Side-chain swaps in a minibinder against an Idiomarina Hpt domain

A cysteine on a helical face, with aliphatic side chains beside it and glutamates a turn away on either side, was the most distinctive residue of this site. It belonged to the target, an Hpt domain-containing protein from Idiomarina, and its partner was a 94-residue minibinder.

Target sequence: MTMKLSTVDFEKGLHHCDDVPSLYREVLQCYLGEFSPLIDEDALLASDNEAKIKIHTLKSLTATIGADTFSEFVGQVFNKWPSLTDSEKRQEIRQLNHFLFEVNQKVQHYCNENPQTD

Starting binder sequence: MSEREQRRLIRDALRSARRMLRRYYPDVELDADPEDVDEVEIEVTPPEGNAASLRRVRRVLLIAFQINAVIDATLRARIIAGDLEREVTIDMNQ

Here is the predicted structure of the unmutated complex.
């Protein structure tokens, strides 16, 4: 079965967070705080260093939370970035944002069903 | 990014790491010297030096630095539990 790019394996993400639900929810909230505002393509085109930081952080956090297939796609964008034209960079960011929006919806849904008990 | 700003991010990451570790070990000590922002030396004193504790400390450090957007740094963590001492290296660029 082919896994969808926006699939989130929450059991795996929970395992990455030592099977502690409150820690996992904290990580998910931090992730949403950083990436619910979708990626600003003008900011990334203006600075390759900004792009490196943002894309690498996304790759790392999505792997941590259990979005492995999307994380792999993000890694491909990271690796290709220096060789892309500005037009190709915009196309990659728009595609990233499409899947990012879907991942964020699934993460938000999970957080709504698993609220912090503090 | 300036050394000053990088050091601030590292300090915030260390604060996050302490908070997260204290969920498991209320009395844990985490001490760090962020003078070298490229290679951060960290000491952590969990109550046990078993493999599970080492894995937990490593995971918490990695997560805490990820959520505070620290890149271009290597963490060298000494994990000290009683007579046991272990060192782990975490490359934030990988």
């Amino acid at each position: 079965m082919t896994m969808k790019l926006s699939t989130v394996d929450f059991e795996k993400g929970l395992h990455h967070c030592d099977d502690v639900p409150s820690l996992y929810r904290e990580v998910l909230q931090c992730y949403l705080g950083e990436f619910s505002p979708l990626i600003d393509e003008d900011a990334l085109l203006a600075s390759d260093n900004e792009a490196k930081i943002k894309i690498h952080t996304l790759k790392s956090l999505t792997a941590t939370i259990g979005a492995d297939t999307f994380s792999e796609f993000v890694g491909q964008v990271f690796n290709k970035w220096p060789s892309l034209t500005d037009s190709e960079k915009r196309q990659e960011i728009r595609q990233l944002n499409h899947f990012l929006f879907e991942v964020n919806q699934k993460v938000q849904h999970y957080c709504n069903e698993n609220p912090q008990t503090d | 990014m300036s050394e000053r700003e990088q050091r601030r991010l590292i300090r915030d990451a260390l604060r996050s790491a302490r908070r997260m570790l204290r969920r498991y070990y209320p009395d844990v000590e985490l001490d760090a010297d962020p003078e070298d922002v490229d290679e951060v030396e960290i000491e952590v004193t969990p109550p046990e030096g078993n493999a599970a504790s080492l894995r937990r400390v490593r995971r918490v450090l990695l997560i805490a630095f990820q959520i505070n957007a620290v890149i271009d740094a290597t963490l060298r963590a000494r994990i000290i539990a009683g007579d046991l001492e272990r060192e782990v290296t975490i490359d934030m660029n990988q």

All structures and outcomes here were computed rather than measured, with each swap judged by how a predicted interface scored.

In the starting model, the binder's second helix laid I67 against that cysteine, target C30, and against target L61. Along the same helix, binder Q66 hydrogen-bonded to target T64, and binder R56 paired with target D18. The first helix offered R19 and R23 to target E26, while a binder loop placed I71 on target I53 and D72 beside target K52. Each candidate was made by swapping binder residues in the incumbent, the best design up to that point.

1. R23->M/I63->K scored below the starting design. Binder R23 had formed a salt bridge with target E26 and a hydrogen bond with target S22, while binder I63 had rested on target C17 and T64. The candidate could not be placed reliably, so its contacts were unknown. Methionine cannot keep an ion pair, and lysine would bring charge to a fairly nonpolar spot, so either swap could have been responsible.

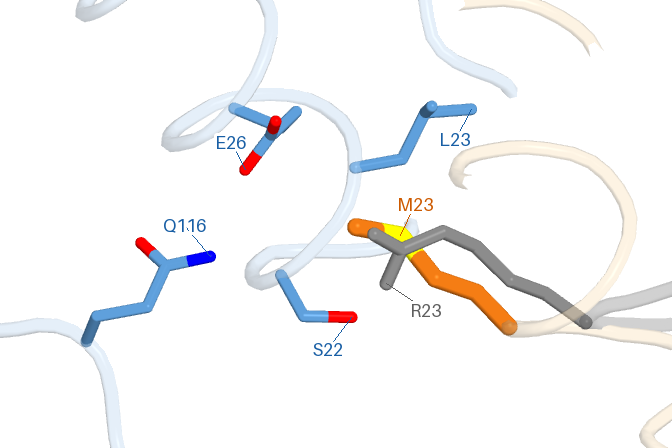
Binder swap R23->M, with the old side chain in gray, the new one in orange, and target S22, L23, E26 and Q116 in blue. Throughout, dashed lines are the polar contacts of just the one model drawn; some don't hold up in repeat predictions, and the text doesn't count them.

2. M20->I/Q66->F/M92->L was predicted to be harmful. In the incumbent, binder M20 lay against target L23 and E26, binder Q66 met target S60 and T64, and binder M92 only grazed target H56. No dependable complex emerged after the swaps. Phenylalanine could not have kept the hydrogen bond to target T64, a plausible cost, although its effect was not separated from the others.

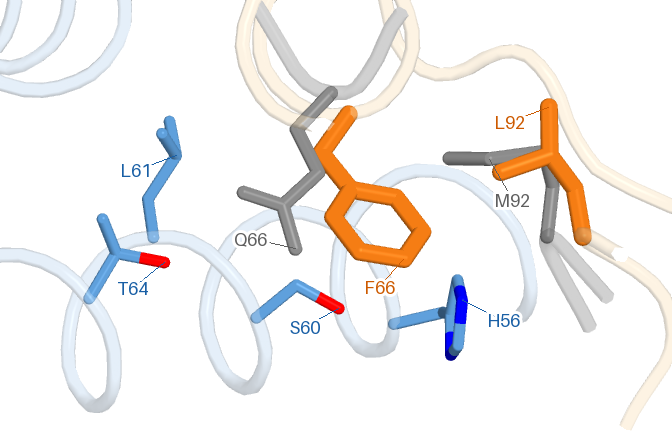
Binder swaps Q66->F/M92->L with target H56, S60, L61 and T64.

3. I10->L/Y24->Q/Q66->F gave a predicted loss, again with the docking uncertain. Binder I10 had made no consistent contact, but binder Y24 had covered target V20 and L23, a nonpolar patch that glutamine would probably suit less well. The recurrence of Q66->F added to the suspicion against it without isolating it, and the starting design remained the incumbent.

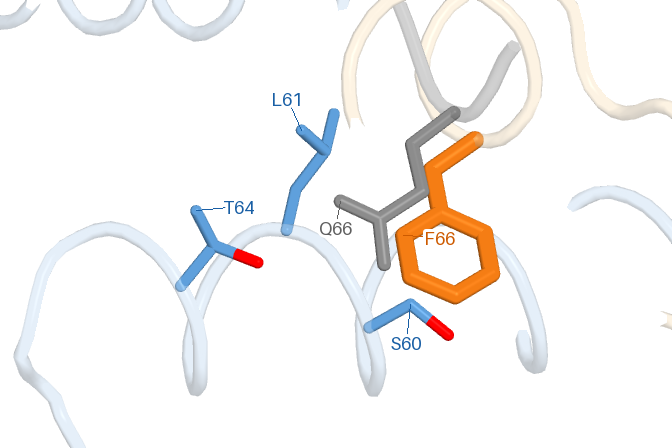
Binder swap Q66->F beside target S60, L61 and T64.

4. L62->K/I67->L/A69->S scored above the starting design and became the incumbent. Binder L67 occupied the same patch as the isoleucine, on target C30 and L61, keeping the hydrophobic character with different branching. Binder S69 brushed target I53 and T57, where alanine had made no lasting contact, and position 62 stayed out of the interface. Binder Q66 also picked up a hydrogen bond to target S60. A better seating of the second helix was a reasonable reading, with no single swap entitled to the credit.

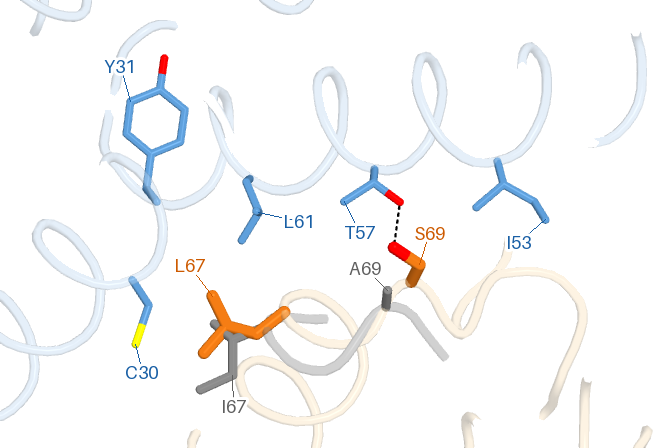
Binder swaps I67->L/A69->S among target C30, Y31, I53, T57 and L61.

5. L9->R/N68->G/Q94->E brought a large predicted gain, and all three swaps were carried forward. Binder R9 reached target I53, which the shorter leucine had not engaged; arginine's aliphatic stem can cover a hydrophobic group while its charge stays solvated. Position 68 had no persistent partner before or after, though glycine might have eased the turn out of the second helix. Binder E94, like the glutamine, only skimmed target H56 and K59, and binder Q66 lost its hydrogen bond to target S60. These modest changes did not explain the size of the gain.

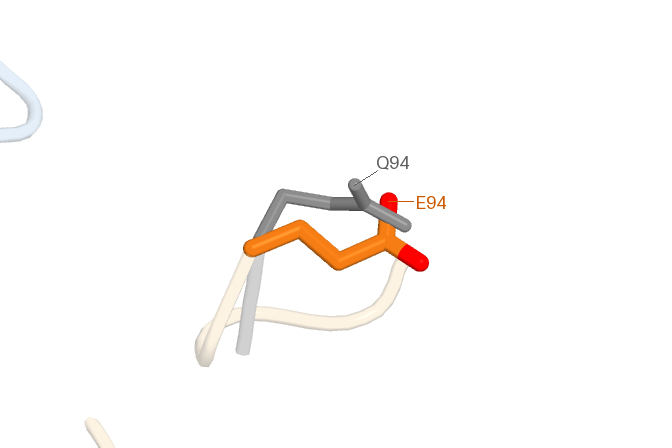
Binder swap Q94->E, with no target residue near enough to be drawn.

6. R59->H/N93->H scored far below the new incumbent. Binder R59 had hydrogen-bonded to the backbone of target H15 and formed a salt bridge with target D18. Histidine, shorter and mostly neutral, made only glancing contact with target H16 and D18. Binder position 93 also lost its backbone hydrogen bond to target H56, although binder E94 gained one. Elsewhere, binder I63 reached target V27 and binder Q66 left target L61. Losing the arginine's reach and charge seemed the likeliest cause, but neither swap was tested alone.

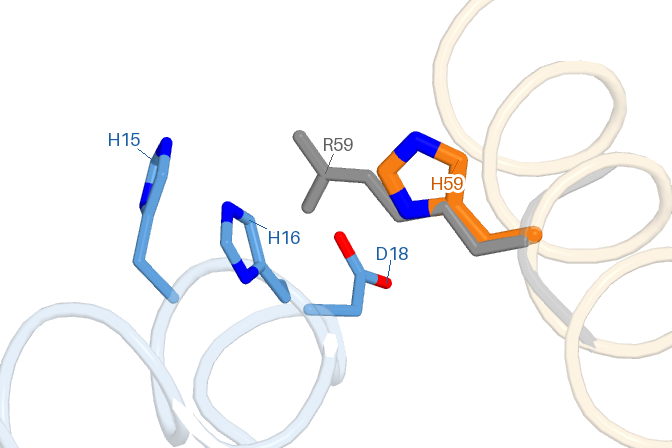
Binder swap R59->H next to target H15, H16 and D18.

7. M20->S/N93->H/E94->Y was predicted to weaken binding greatly. In the incumbent, binder M20 lightly touched target L23 and E26, binder N93 made its backbone hydrogen bond to target H56, and binder E94 sat at the fringe. The candidate had no trustworthy placement. Serine would have withdrawn nonpolar surface from the first helix, and the new rings might have disturbed the binder's tail, but the old contacts hardly accounted for so large a loss.

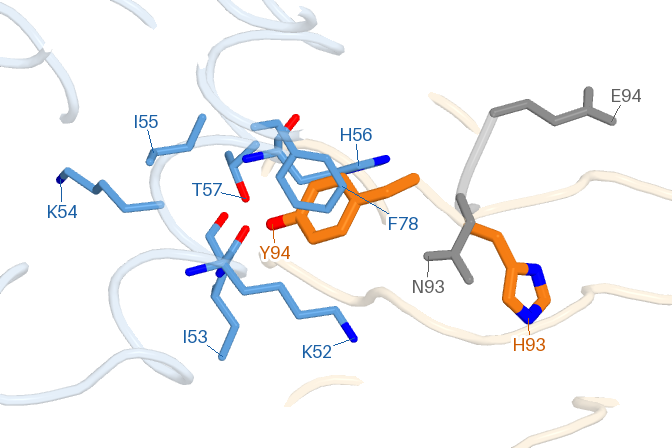
Binder swaps N93->H/E94->Y, laid onto the earlier design's pose, with target residues including K52, I53, H56, T57 and F78.

8. R56->M/E94->R came out as a predicted loss. Binder M56 still lay against target D18 and also reached target V20, but the salt bridge was gone. Binder R94 stayed marginally near target H56 and lost touch with target K59, perhaps through charge repulsion. New hydrogen bonds from binder Y24 to target S22 and the L23 backbone did not compensate, nor did contact between binder I63 and target V27. The result suggested that charge mattered more than packing beside target D18.

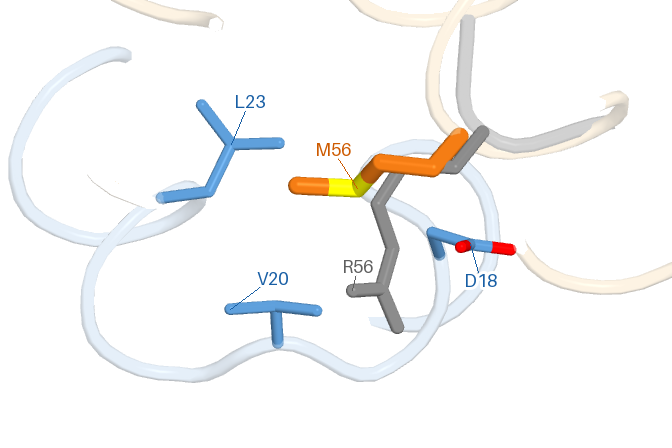
Binder swap R56->M with target D18, V20 and L23.

9. R19->N/R55->E/L67->H was predicted to be very harmful, and the binder's position became uncertain. Binder R19 had paired with target E26, and binder R55 with target D18, so the swaps removed one complementary charge and reversed another. Histidine also put a polar ring where binder L67 had covered target C30 and L61. Any of these could have contributed.

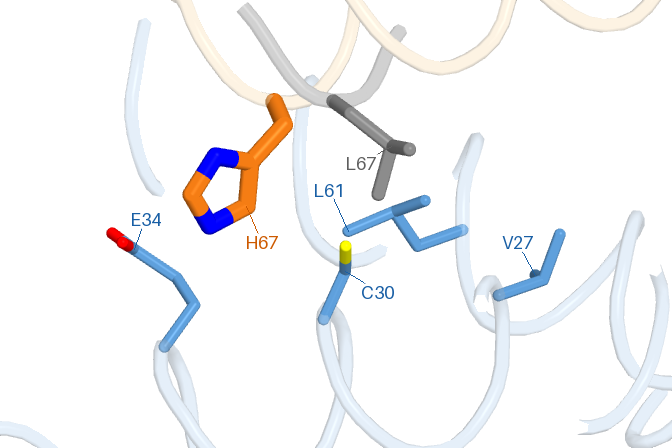
Binder swap L67->H among target V27, C30, E34 and L61.

10. D36->F/D72->P produced a large predicted loss. Binder position 36 engaged the target in neither form, whereas proline at 72 gave up the salt bridge to target K52 and made no stable contact in its place. Binder R9 moved from target I53 to E50, binder I63 moved from target C17 to V27, and binder R56 lost its packing against target D18. The missing ion pair and a constrained loop were plausible causes, though an effect of binder F36 on the fold could not be excluded.

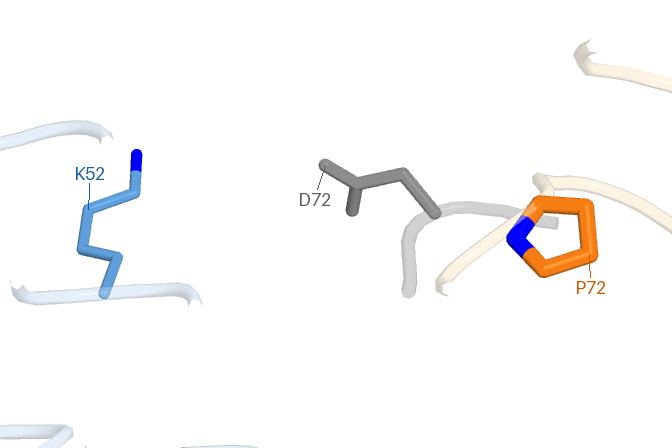
Binder swap D72->P beside target K52.

11. S69->N/I71->Q/M92->N scored far below the incumbent and yielded no reliable arrangement of the chains. In the incumbent, binder S69 hydrogen-bonded to target T57, binder I71 nestled among target K52, I53 and H56, and binder M92 was peripheral. Glutamine probably suited the isoleucine's niche poorly, and asparagine may not have fitted where a small hydroxyl did.

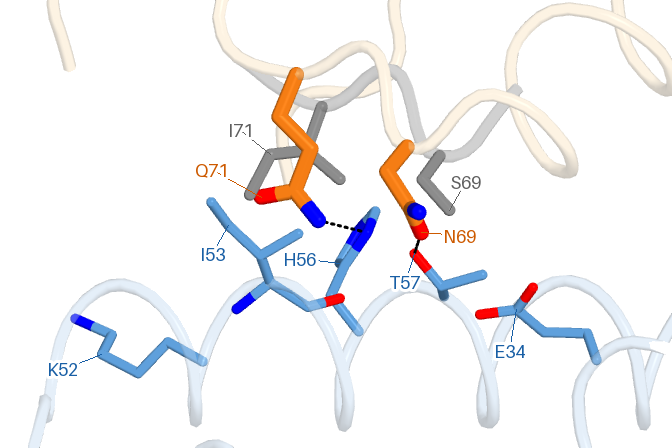
Binder swaps S69->N/I71->Q with target E34, K52, I53, H56 and T57.

12. E5->D/I63->L/Q66->M was predicted to weaken binding. Shortening binder E5 removed a close approach to the like-charged target E50, and binder L63 kept the contact with target C17. Binder M66 lay on target S60 and T64, but lacked glutamine's hydrogen bond to T64 and its contact with target L61. Binder L67 also slid from target C30 to V27, and binder R55 let go of target D18, while binder R23 gained a hydrogen bond to target S22. As with phenylalanine, the result was consistent with a preference for a polar amide at binder position 66.

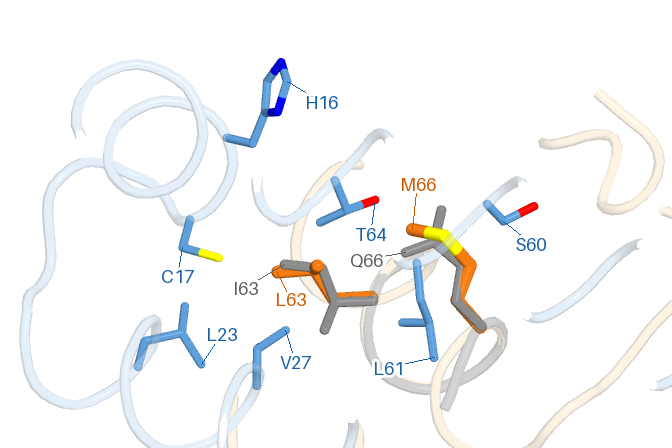
Binder swaps I63->L/Q66->M with target residues including C17, V27, S60, L61 and T64.

13. R9->A/R19->E/M92->Q led to a steep predicted loss, with no credible complex to inspect. Alanine was probably too short to reach target I53 as binder R9 had, and binder M92 had made only a faint contact with target H56. The clearest chemical objection was binder E19, which would have faced target E26 with a like charge in place of a salt bridge, though that swap was not isolated.

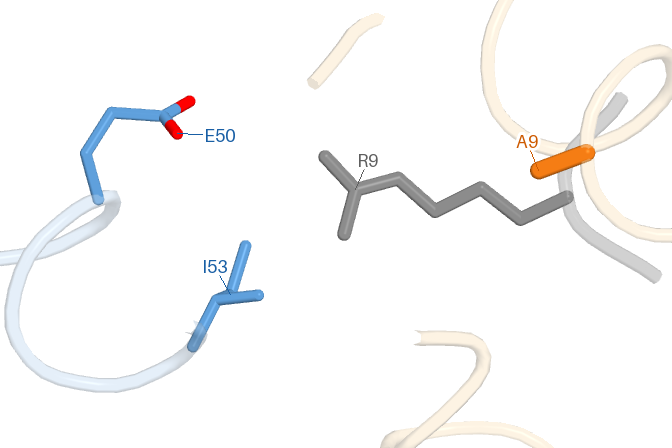
Binder swap R9->A near target E50 and I53.

14. S16->Y/M20->L was predicted to strengthen binding, and this candidate became the incumbent. Binder S16 had lacked a regular partner, whereas tyrosine lay against target C30 and E34 and hydrogen-bonded to E34. Binder L20 turned methionine's light touch into packing on target L23, E26 and V27. Nearby, binder R19 gained target C30 and binder Y24 gained target L23. Binder R9 traded target I53 for a salt bridge with target E50, while binder R56 and I63 lost packing on target D18 and C17, respectively. Together, the swaps appeared to fill the space between the first helix and the target.

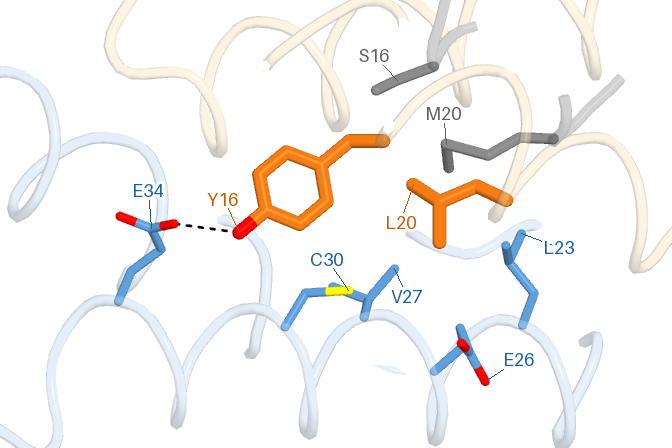
Binder swaps S16->Y/M20->L against target L23, E26, V27, C30 and E34.

15. D33->N/R59->K was predicted to be harmless, scoring about level with the incumbent, which was retained. Binder position 33 remained outside the interface. Binder K59 kept the packing and salt bridge with target D18 but dropped the hydrogen bond to the backbone of target H15. Set beside the histidine in candidate 6, this suggested that a long, positive side chain mattered more than that hydrogen bond.

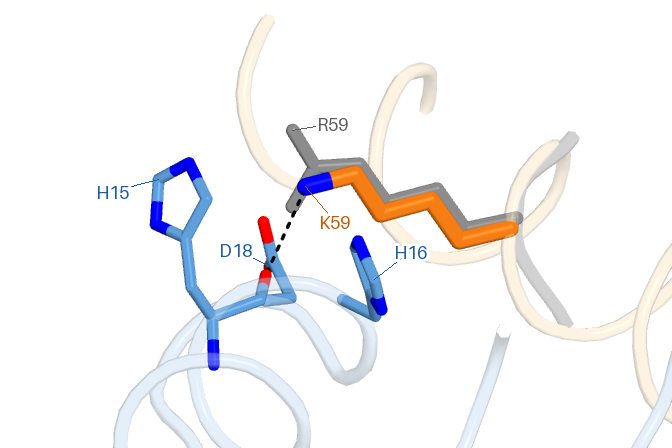
Binder swap R59->K next to target H15, H16 and D18.

16. R19->N/L20->V/L67->Y scored far below the incumbent and could not be docked with confidence. Asparagine removed the charge that binder R19 had offered target E26, and valine would have had less reach than binder L20 toward target L23 and V27. Tyrosine may have been too bulky for the place binder L67 held on target C30 and L61. The loss could not be divided among the three.

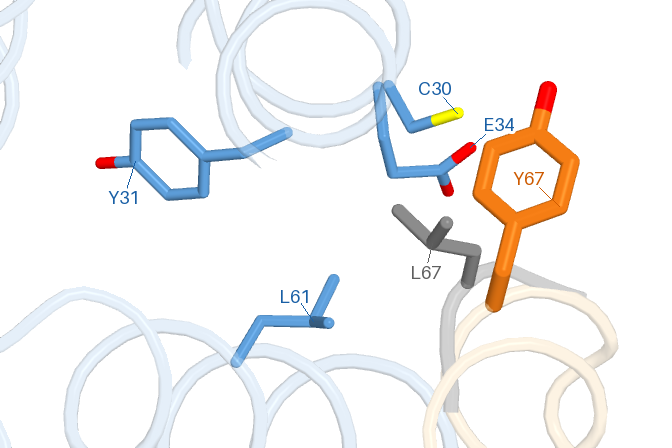
Binder swap L67->Y among target C30, Y31, E34 and L61.

The best design overall was candidate 14, which carried L9->R/S16->Y/M20->L/L62->K/I67->L/N68->G/A69->S/Q94->E. It scored far above the start, and its interface was predicted with confidence.

Final binder sequence: MSEREQRRRIRDALRYARRLLRRYYPDVELDADPEDVDEVEIEVTPPEGNAASLRRVRRVLKIAFQLGSVIDATLRARIIAGDLEREVTIDMNE

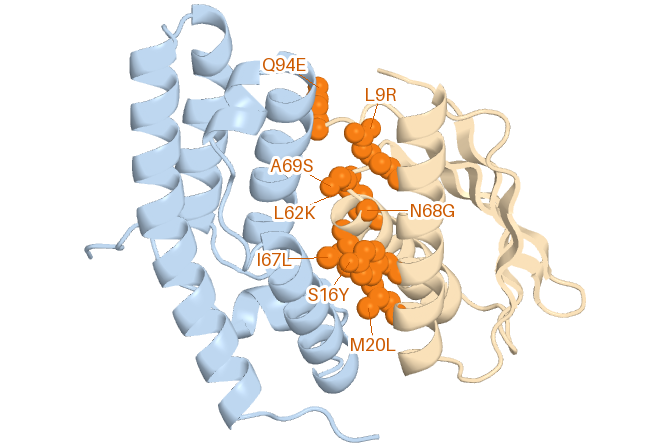
The whole final complex, with the target in pale blue, the binder in pale orange, and side chains that differ from the start as orange spheres.

Since swaps always came in groups, the preferences at single positions remained inferences. The predictions favored a hydrophobic center over target L23, V27, C30 and L61, supplied by binder L20, V60, I63 and L67. At its edges they favored tyrosines that could both pack and hydrogen-bond, binder Y16 toward target E34 and binder Y24 toward target D18. An amide at binder 66 suited target T64, a small hydroxyl at binder 69 suited target T57, and an aliphatic side chain at binder 71 suited the niche by target I53 and H56.

Around that center, the predictions favored complementary charge: binder R19 and R23 for target E26, binder R56 and either arginine or lysine at 59 for target D18, binder R9 for target E50, and binder D72 for target K52. They disfavored designs that neutralized or reversed those charges, put a nonpolar residue at binder 66, a ring at 67, a small or beta-branched residue at 20, a polar one at 71, or proline at 72.